Side-chain replacements in a minibinder for neurofascin

The starting design is a 90-residue helical minibinder set against an Ig-like C2-type domain of human neurofascin. All structures here are computer models, and every effect on binding is predicted from them rather than measured.

Target sequence: PYWLDEPKNLILAPGEDGRLVCRANGNPKPTVQWMVNGEPLQSAPPNPNREVAGDTIIFRDTQISSRAVYQCNTSNEHGYLLANAFVS

Starting design: SRYRRYLARARRMYRRKMENRDKETPENFLKRVEYLYMMLELFADEVEEAIENGEDKEELIEILKKMREIMERLAEIAEEMREKIEAEAQ

Co-folded model of the target and the binder:
């Protein structure tokens, strides 16, 4: 796999919106898995200000603390790419 | 306490990463080490805040010390990996 969009650190002011995007290409097309604070994203506590749409995590109206460390893993049978991003 | 769970999670991740070190490229292994370090920075900040708020100080100080020991080891490993990657780029 190779990067199309590598996620970057995200600093959000109160009320600000933002997103993390993790996109890679390859043959076969890689799949994306997210981790948050050491847990699979799907197993983490729900966050109403965070919406997950496959390769994108959308943050809206972050008046509540959104500090967390994310990792995306984009993988296929030939290899994988990792990227880390914190959100504060 | 949740802080003990944070520490336990970090220890499991550390052991797993060390056990699988030889199965990864230096670049990928470095990303995993850096992720765990960033996670522990966040957790340690939360423990420090709890100490300042008057929670169980003695237990929290012990947890914080152990978190920082892992962070120090990860920093050493990360530096070793960065040097290896740089050398291979030559």
């Amino acid at each position: 796999p190779y990067w199309l969009d590598e996620p970057k650190n995200l600093i959000l002011a109160p009320g600000e919106d933002g997103r993390l995007v993790c996109r890679a290409n390859g043959n076969p097309k890689p799949t994306v898995q997210w981790m948050v604070n050491g847990e699979p994203l799907q197993s983490a506590p729900p966050n109403p200000n965070r919406e997950v749409a496959g390769d994108t995590i959308i943050f809206r109206d972050t008046q509540i603390s959104s500090r967390a460390v994310y990792q995306c893993n984009t993988s296929n049978e030939h290899g994988y790419l990792l990227a880390n991003a914190f959100v504060s | 306490s949740r802080y003990r769970r944070y520490l336990a999670r970090a220890r499991r991740m550390y052991r797993r990463k060390m056990e699988n070190r030889d199965k990864e490229t230096p670049e990928n292994f470095l990303k995993r080490v850096e992720y765990l370090y960033m996670m522990l920075e966040l957790f340690a900040d939360e423990v420090e805040e709890a100490i300042e708020n008057g929670e169980d100080k003695e237990e929290l100080i012990e947890i914080l010390k152990k978190m920082r020991e892992i962070m120090e080891r990860l920093a050493e490993i990360a530096e070793e990996m960065r040097e290896k990657i740089e050398a291979e780029a030559q």

The binder's second helix lies across the target's strands, with its Tyr35 reaching target Val69, Tyr70, Gln71 and Asn84. Its first helix meets the target loop from Asn37 to Glu39. Each new design is made from, and compared with, the best so far, called the working design. Replacements are always in the binder.

1. Phenylalanine takes the place of Arg9, which hydrogen-bonds to the target's Asn37 backbone, lies against Gly38 and forms a salt bridge with Glu39. Glutamate replaces Asp45, which grazes target Arg67. The design is predicted to bind more weakly. Glu45 gains a salt bridge to Arg67, but Phe9 keeps only the Gly38 contact, so the lost polar bonds probably outweigh the gain.

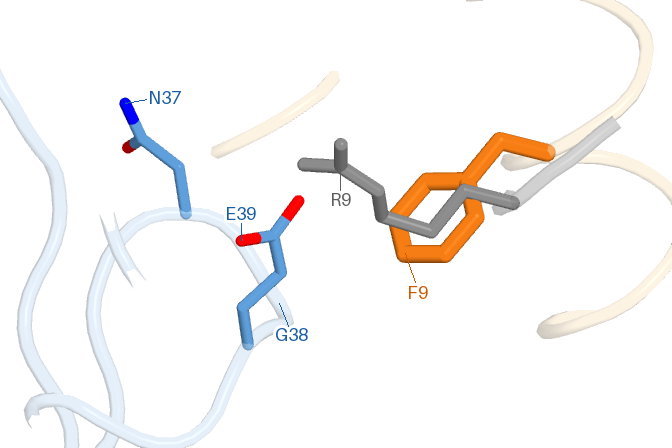
Phenylalanine in place of Arg9 near target Asn37, Gly38 and Glu39, with the old side chain gray, the new one orange and the target blue. In every panel, a dashed line is a polar contact in that particular model; some don't hold up in repeat predictions, and the text doesn't count them.

2. Histidine replaces the loop-binding Arg9, and tryptophan replaces Leu42, which rests on target Arg67 and Ala68. Predicted affinity falls sharply. His9 only skims the target loop, while Trp42 reaches no new partner. The missing salt bridge and the bulky ring may both contribute.

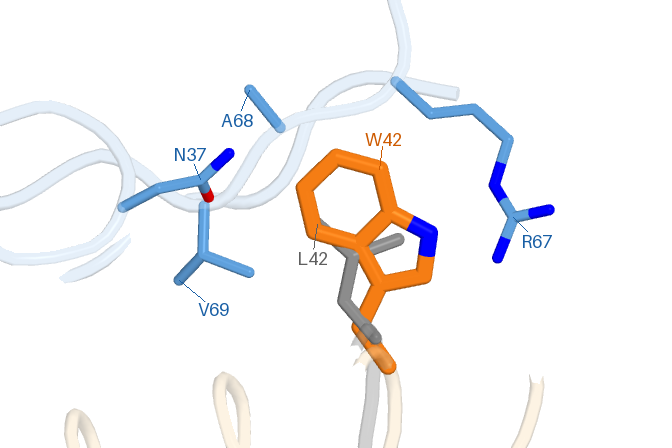
Tryptophan in place of Leu42, with target Asn37, Arg67, Ala68 and Val69.

3. Glutamine stands in for Glu24, a loop residue hydrogen-bonded to target Tyr80, and alanine for Leu42, the neighbor of target Arg67 and Ala68. Weaker binding is predicted. Both new side chains hardly reach the target. Binder Arg32 picks up Tyr80, apparently too little to make up for the lost bond and nonpolar surface.

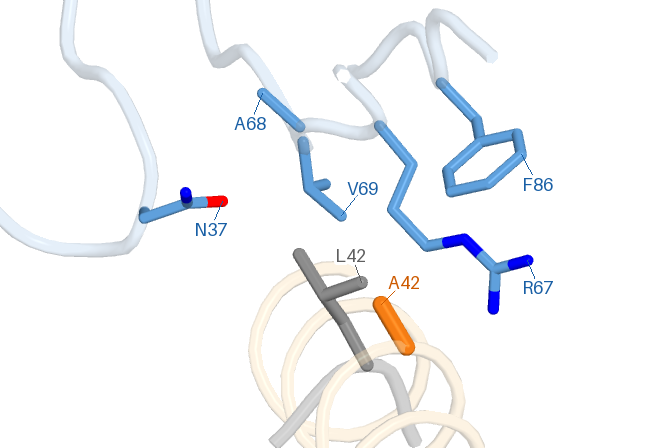
Alanine in place of Leu42, with target Arg67, Ala68, Val69 and Phe86.

4. This design has glutamine in place of Arg9, the partner of target Glu39, and arginine in place of Lys31, which lies on target Leu82 and bonds through its backbone to Asn84. Predicted affinity falls. Arg31 preserves those contacts, and Gln9 still bonds to the target's Asn37 backbone. Neutral glutamine cannot form the salt bridge, however, which suggests that charge matters here.

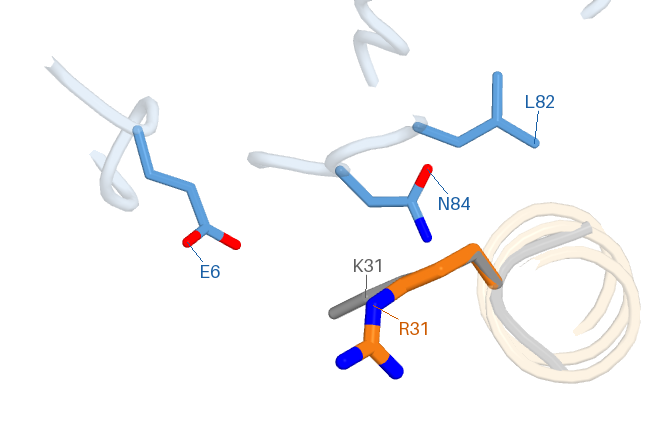
Arginine in place of Lys31, with target Glu6, Leu82 and Asn84.

5. Valine replaces Met38, which covers target Val69, Asn84 and Phe86, and methionine replaces Phe43, which touches target Asn37. The pair is predicted to bind more weakly. Val38 no longer reaches Asn84, Met43 makes no lasting contact, and binder Arg9 loses much of its hold. Valine may be too short for this patch.

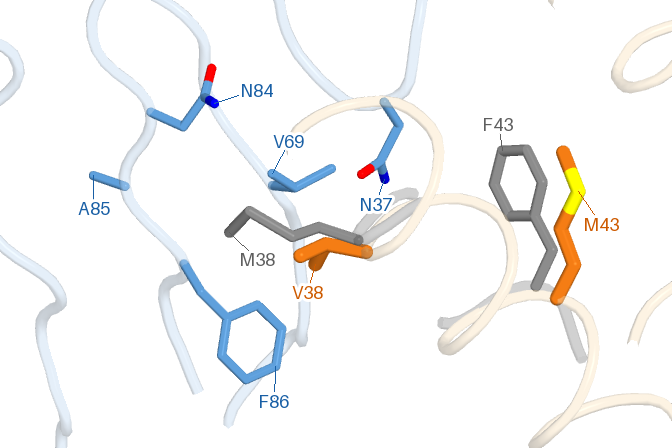
Valine in place of Met38 and methionine in place of Phe43, with target Asn37, Val69, Asn84 and Phe86.

6. Glutamate goes in for Leu42, beside target Arg67 and Ala68, and histidine for Phe43, beside target Asn37. Predicted affinity drops. Glu42 forms a salt bridge with Arg67, but binder Glu49 loses its own, and the Ala68 and Asn37 contacts of the replaced residues disappear. The design seems to trade one bridge for another while giving up packing.

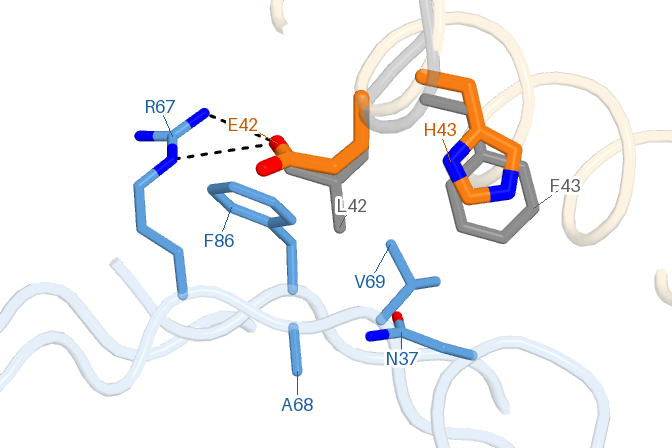
Glutamate in place of Leu42 and histidine in place of Phe43, with target Asn37, Arg67 and Ala68.

7. Tryptophan replaces both Glu24, bonded to target Tyr80, and Tyr35, which nestles against the strands and hydrogen-bonds to the target backbone at Asn37, Gly38 and Val69. The design is predicted to bind far more weakly. No reliable binding arrangement emerges, so new contacts cannot be read. Tryptophan is larger than tyrosine and lacks its hydroxyl, a plausible cause, though position 24 may share the blame.

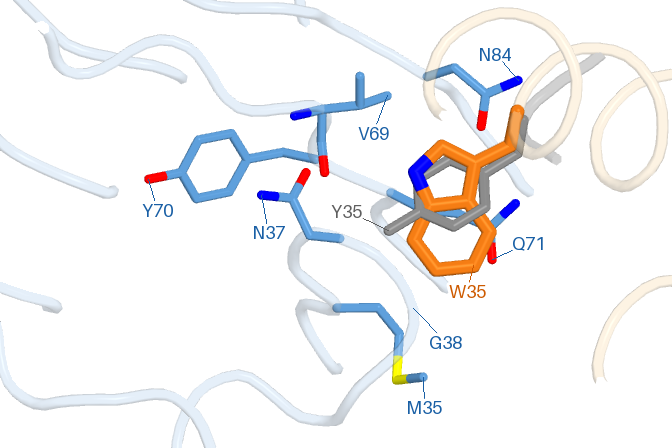
Tryptophan in place of Tyr35, with target Asn37, Gly38, Val69, Tyr70, Gln71 and Asn84.

8. Asparagine takes over from Arg9 at the target loop, and glutamine from Met39, which leans on target Asn37. Predicted affinity falls. Gln39 adds a hydrogen bond to the Asn37 backbone, but Asn9 loses touch with the target and binder Met13 leaves Gly38. Loosening the first helix likely costs more than the new bond returns.

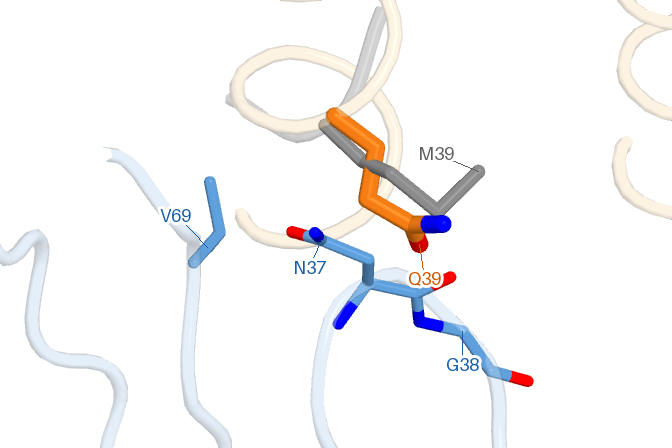
Glutamine in place of Met39, with target Asn37, Gly38 and Val69.

9. Valine replaces Glu24 and tyrosine replaces Asn28, both originally hydrogen-bonded to target Tyr80. The prediction is for weaker binding. Tyr28 lies against target Tyr80 and Leu82, while Val24 makes no lasting contact. The added packing apparently does not repay the lost hydrogen bonds.

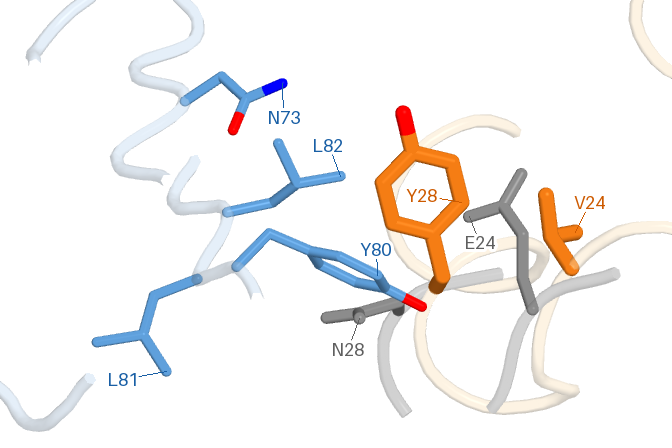
Tyrosine in place of Asn28 and valine in place of Glu24, with target Asn73, Tyr80 and Leu82.

10. Serine replaces Glu34, which brushes target Asn84, and valine replaces Met39, next to target Asn37. Predicted affinity rises, and this becomes the working design. Ser34 remains marginal, but Val39 touches target Val69 as well as Asn37, and binder Tyr35 now reaches target Met35. A compact side chain may let the helix sit more snugly, though neither replacement is tested alone.

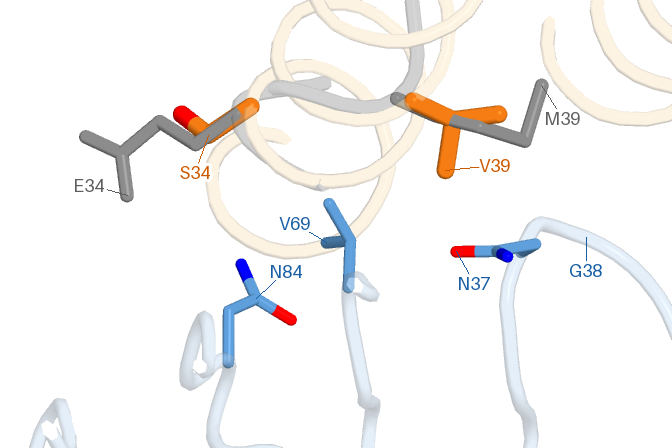
Valine in place of Met39 and serine in place of Glu34, with target Asn37, Val69 and Asn84.

11. Valine goes in for Met38, over target Val69, Asn84 and Phe86, and tyrosine for Phe43, now only just touching target Asn37. Predicted affinity falls steeply. Val38 retains only Val69, Tyr43 stays peripheral, and binder Arg9 loses its bonds to the loop. New contacts form with target Tyr80, Leu82 and Asn84, hinting that the binder shifts when position 38 is underfilled.

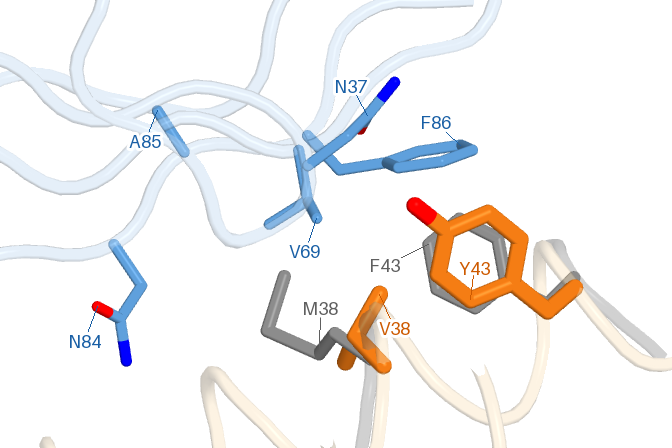
Valine in place of Met38 and tyrosine in place of Phe43, with target Asn37, Val69, Asn84 and Phe86.

12. Tryptophan replaces Lys31, at target Leu82 and Asn84, and valine replaces Leu42, which now spans target Arg67, Ala68 and Val69. Much weaker binding is predicted. Trp31 extends to target Ala83, but Val42 holds only Arg67, and binder Arg9 loses its salt bridge. Leucine's reach may be what is missed, although the tryptophan could also disturb the fit.

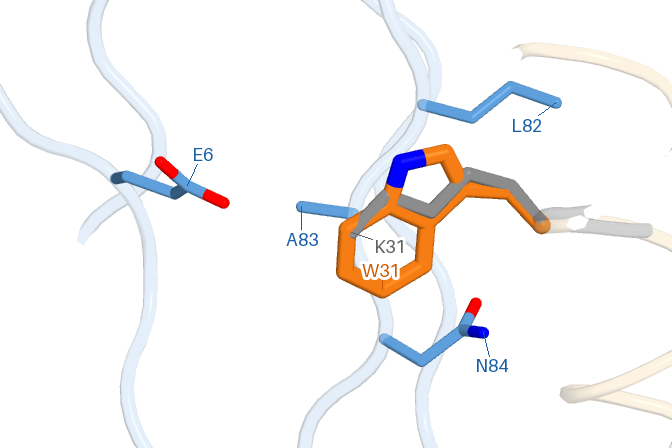
Tryptophan in place of Lys31, with target Glu6, Leu82, Ala83 and Asn84.

13. Glutamate replaces Asp45, which in the working design forms a salt bridge with target Arg67, and arginine replaces Asn53, which has no regular partner. The design is predicted to bind more tightly, and both replacements carry forward. Glu45 keeps the bridge, Arg53 stays unengaged, and binder Met38 gains target Ala85. Glutamate's extra length may ease the pairing, but the contacts do not settle which replacement helps.

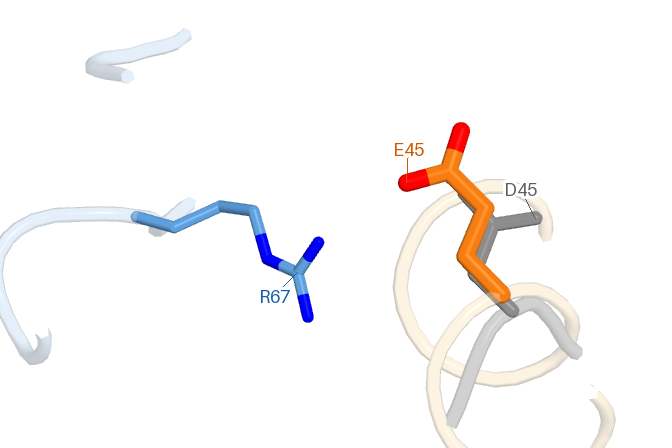
Glutamate in place of Asp45, with target Arg67.

14. Tyrosine stands in for Arg32, which lies along target Leu82, and glutamine for Glu46, at the fringe of target Arg67. Predicted affinity falls. Tyr32 merely brushes target Gln71 and Leu82, Gln46 loses contact, and binder Tyr35 gives up its bond to target Val69. A rigid ring may fit less well than arginine's flexible chain, and losing negative charge near Arg67 could add to the cost.

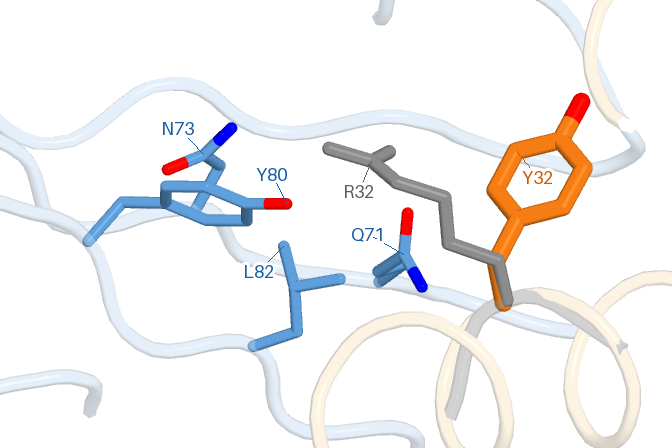
Tyrosine in place of Arg32, with target Gln71, Asn73, Tyr80 and Leu82.

15. Proline replaces Lys31, now also salt-bridged to target Glu6, and alanine replaces Glu49, salt-bridged to target Arg67. The design is predicted to bind much more weakly. Pro31 keeps the contacts with target Leu82 and Asn84, but both bridges vanish, as does that of binder Arg9. Proline may also distort the main binding helix.

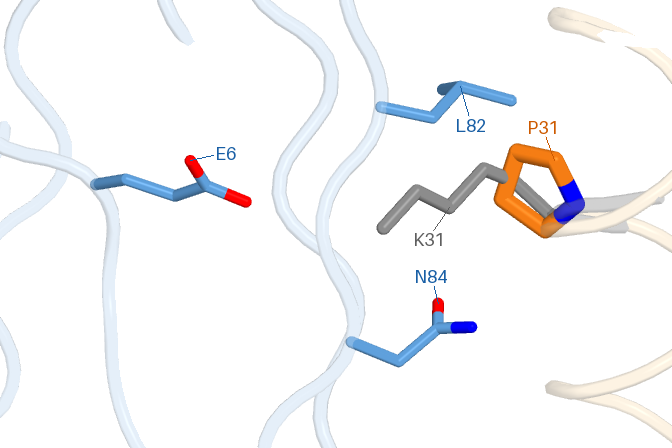
Proline in place of Lys31, with target Glu6, Leu82 and Asn84.

16. Proline replaces Glu76 and alanine replaces Glu86, both in the third helix and without lasting target contacts. Predicted affinity rises, making this the working design. Neither new residue engages the target, and binder Met38 loses target Ala85, so the contacts do not explain the gain.

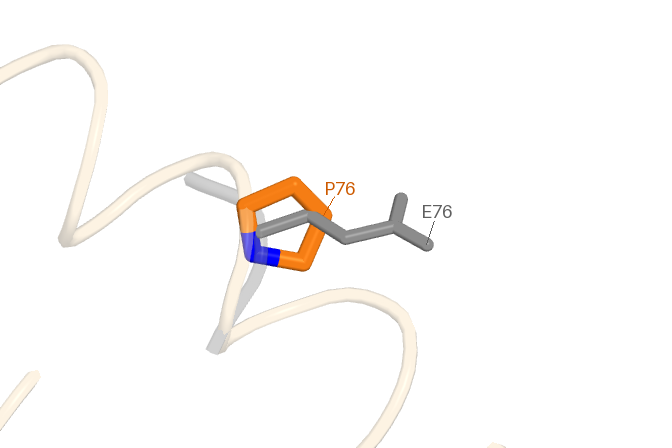
Proline in place of Glu76, with no target residue near enough to draw.

The last working design is the best overall, carrying Ser34, Val39, Glu45, Arg53, Pro76 and Ala86. It is predicted to bind much more tightly than the starting design, with a confidently modelled interface.

Final design: SRYRRYLARARRMYRRKMENRDKETPENFLKRVSYLYMVLELFAEEVEEAIERGEDKEELIEILKKMREIMERLAPIAEEMREKIAAEAQ

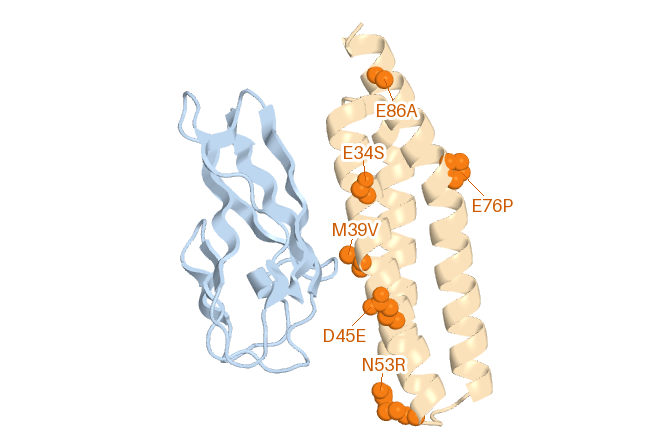
The final complex, with the target pale blue, the binder pale orange and side chains that differ from the start as orange spheres.

Because replacements come in pairs, the preferences at single positions are inferences. At the center, the predictions favor binder Tyr35, with its ring against the target's strands and hydrogen bonds to the target backbone. Around it they favor nonpolar side chains of matching size: long Met38 over target Val69 and Phe86, compact Val39 by target Asn37, Leu42 across target Arg67 to Val69, and Phe43 by target Asn37.

At the edges, they favor complementary charges: binder Arg9 for target Glu39, Lys31 for target Glu6, and Glu45 and Glu49 for target Arg67. Binder Glu24 and Asn28 supply hydrogen bonds to target Tyr80, and Arg32 covers target Leu82. The predictions argue against removing the charge at binder position 9, shortening 38 or 42, placing tryptophan at the contact positions tried, or putting proline in the binding helix.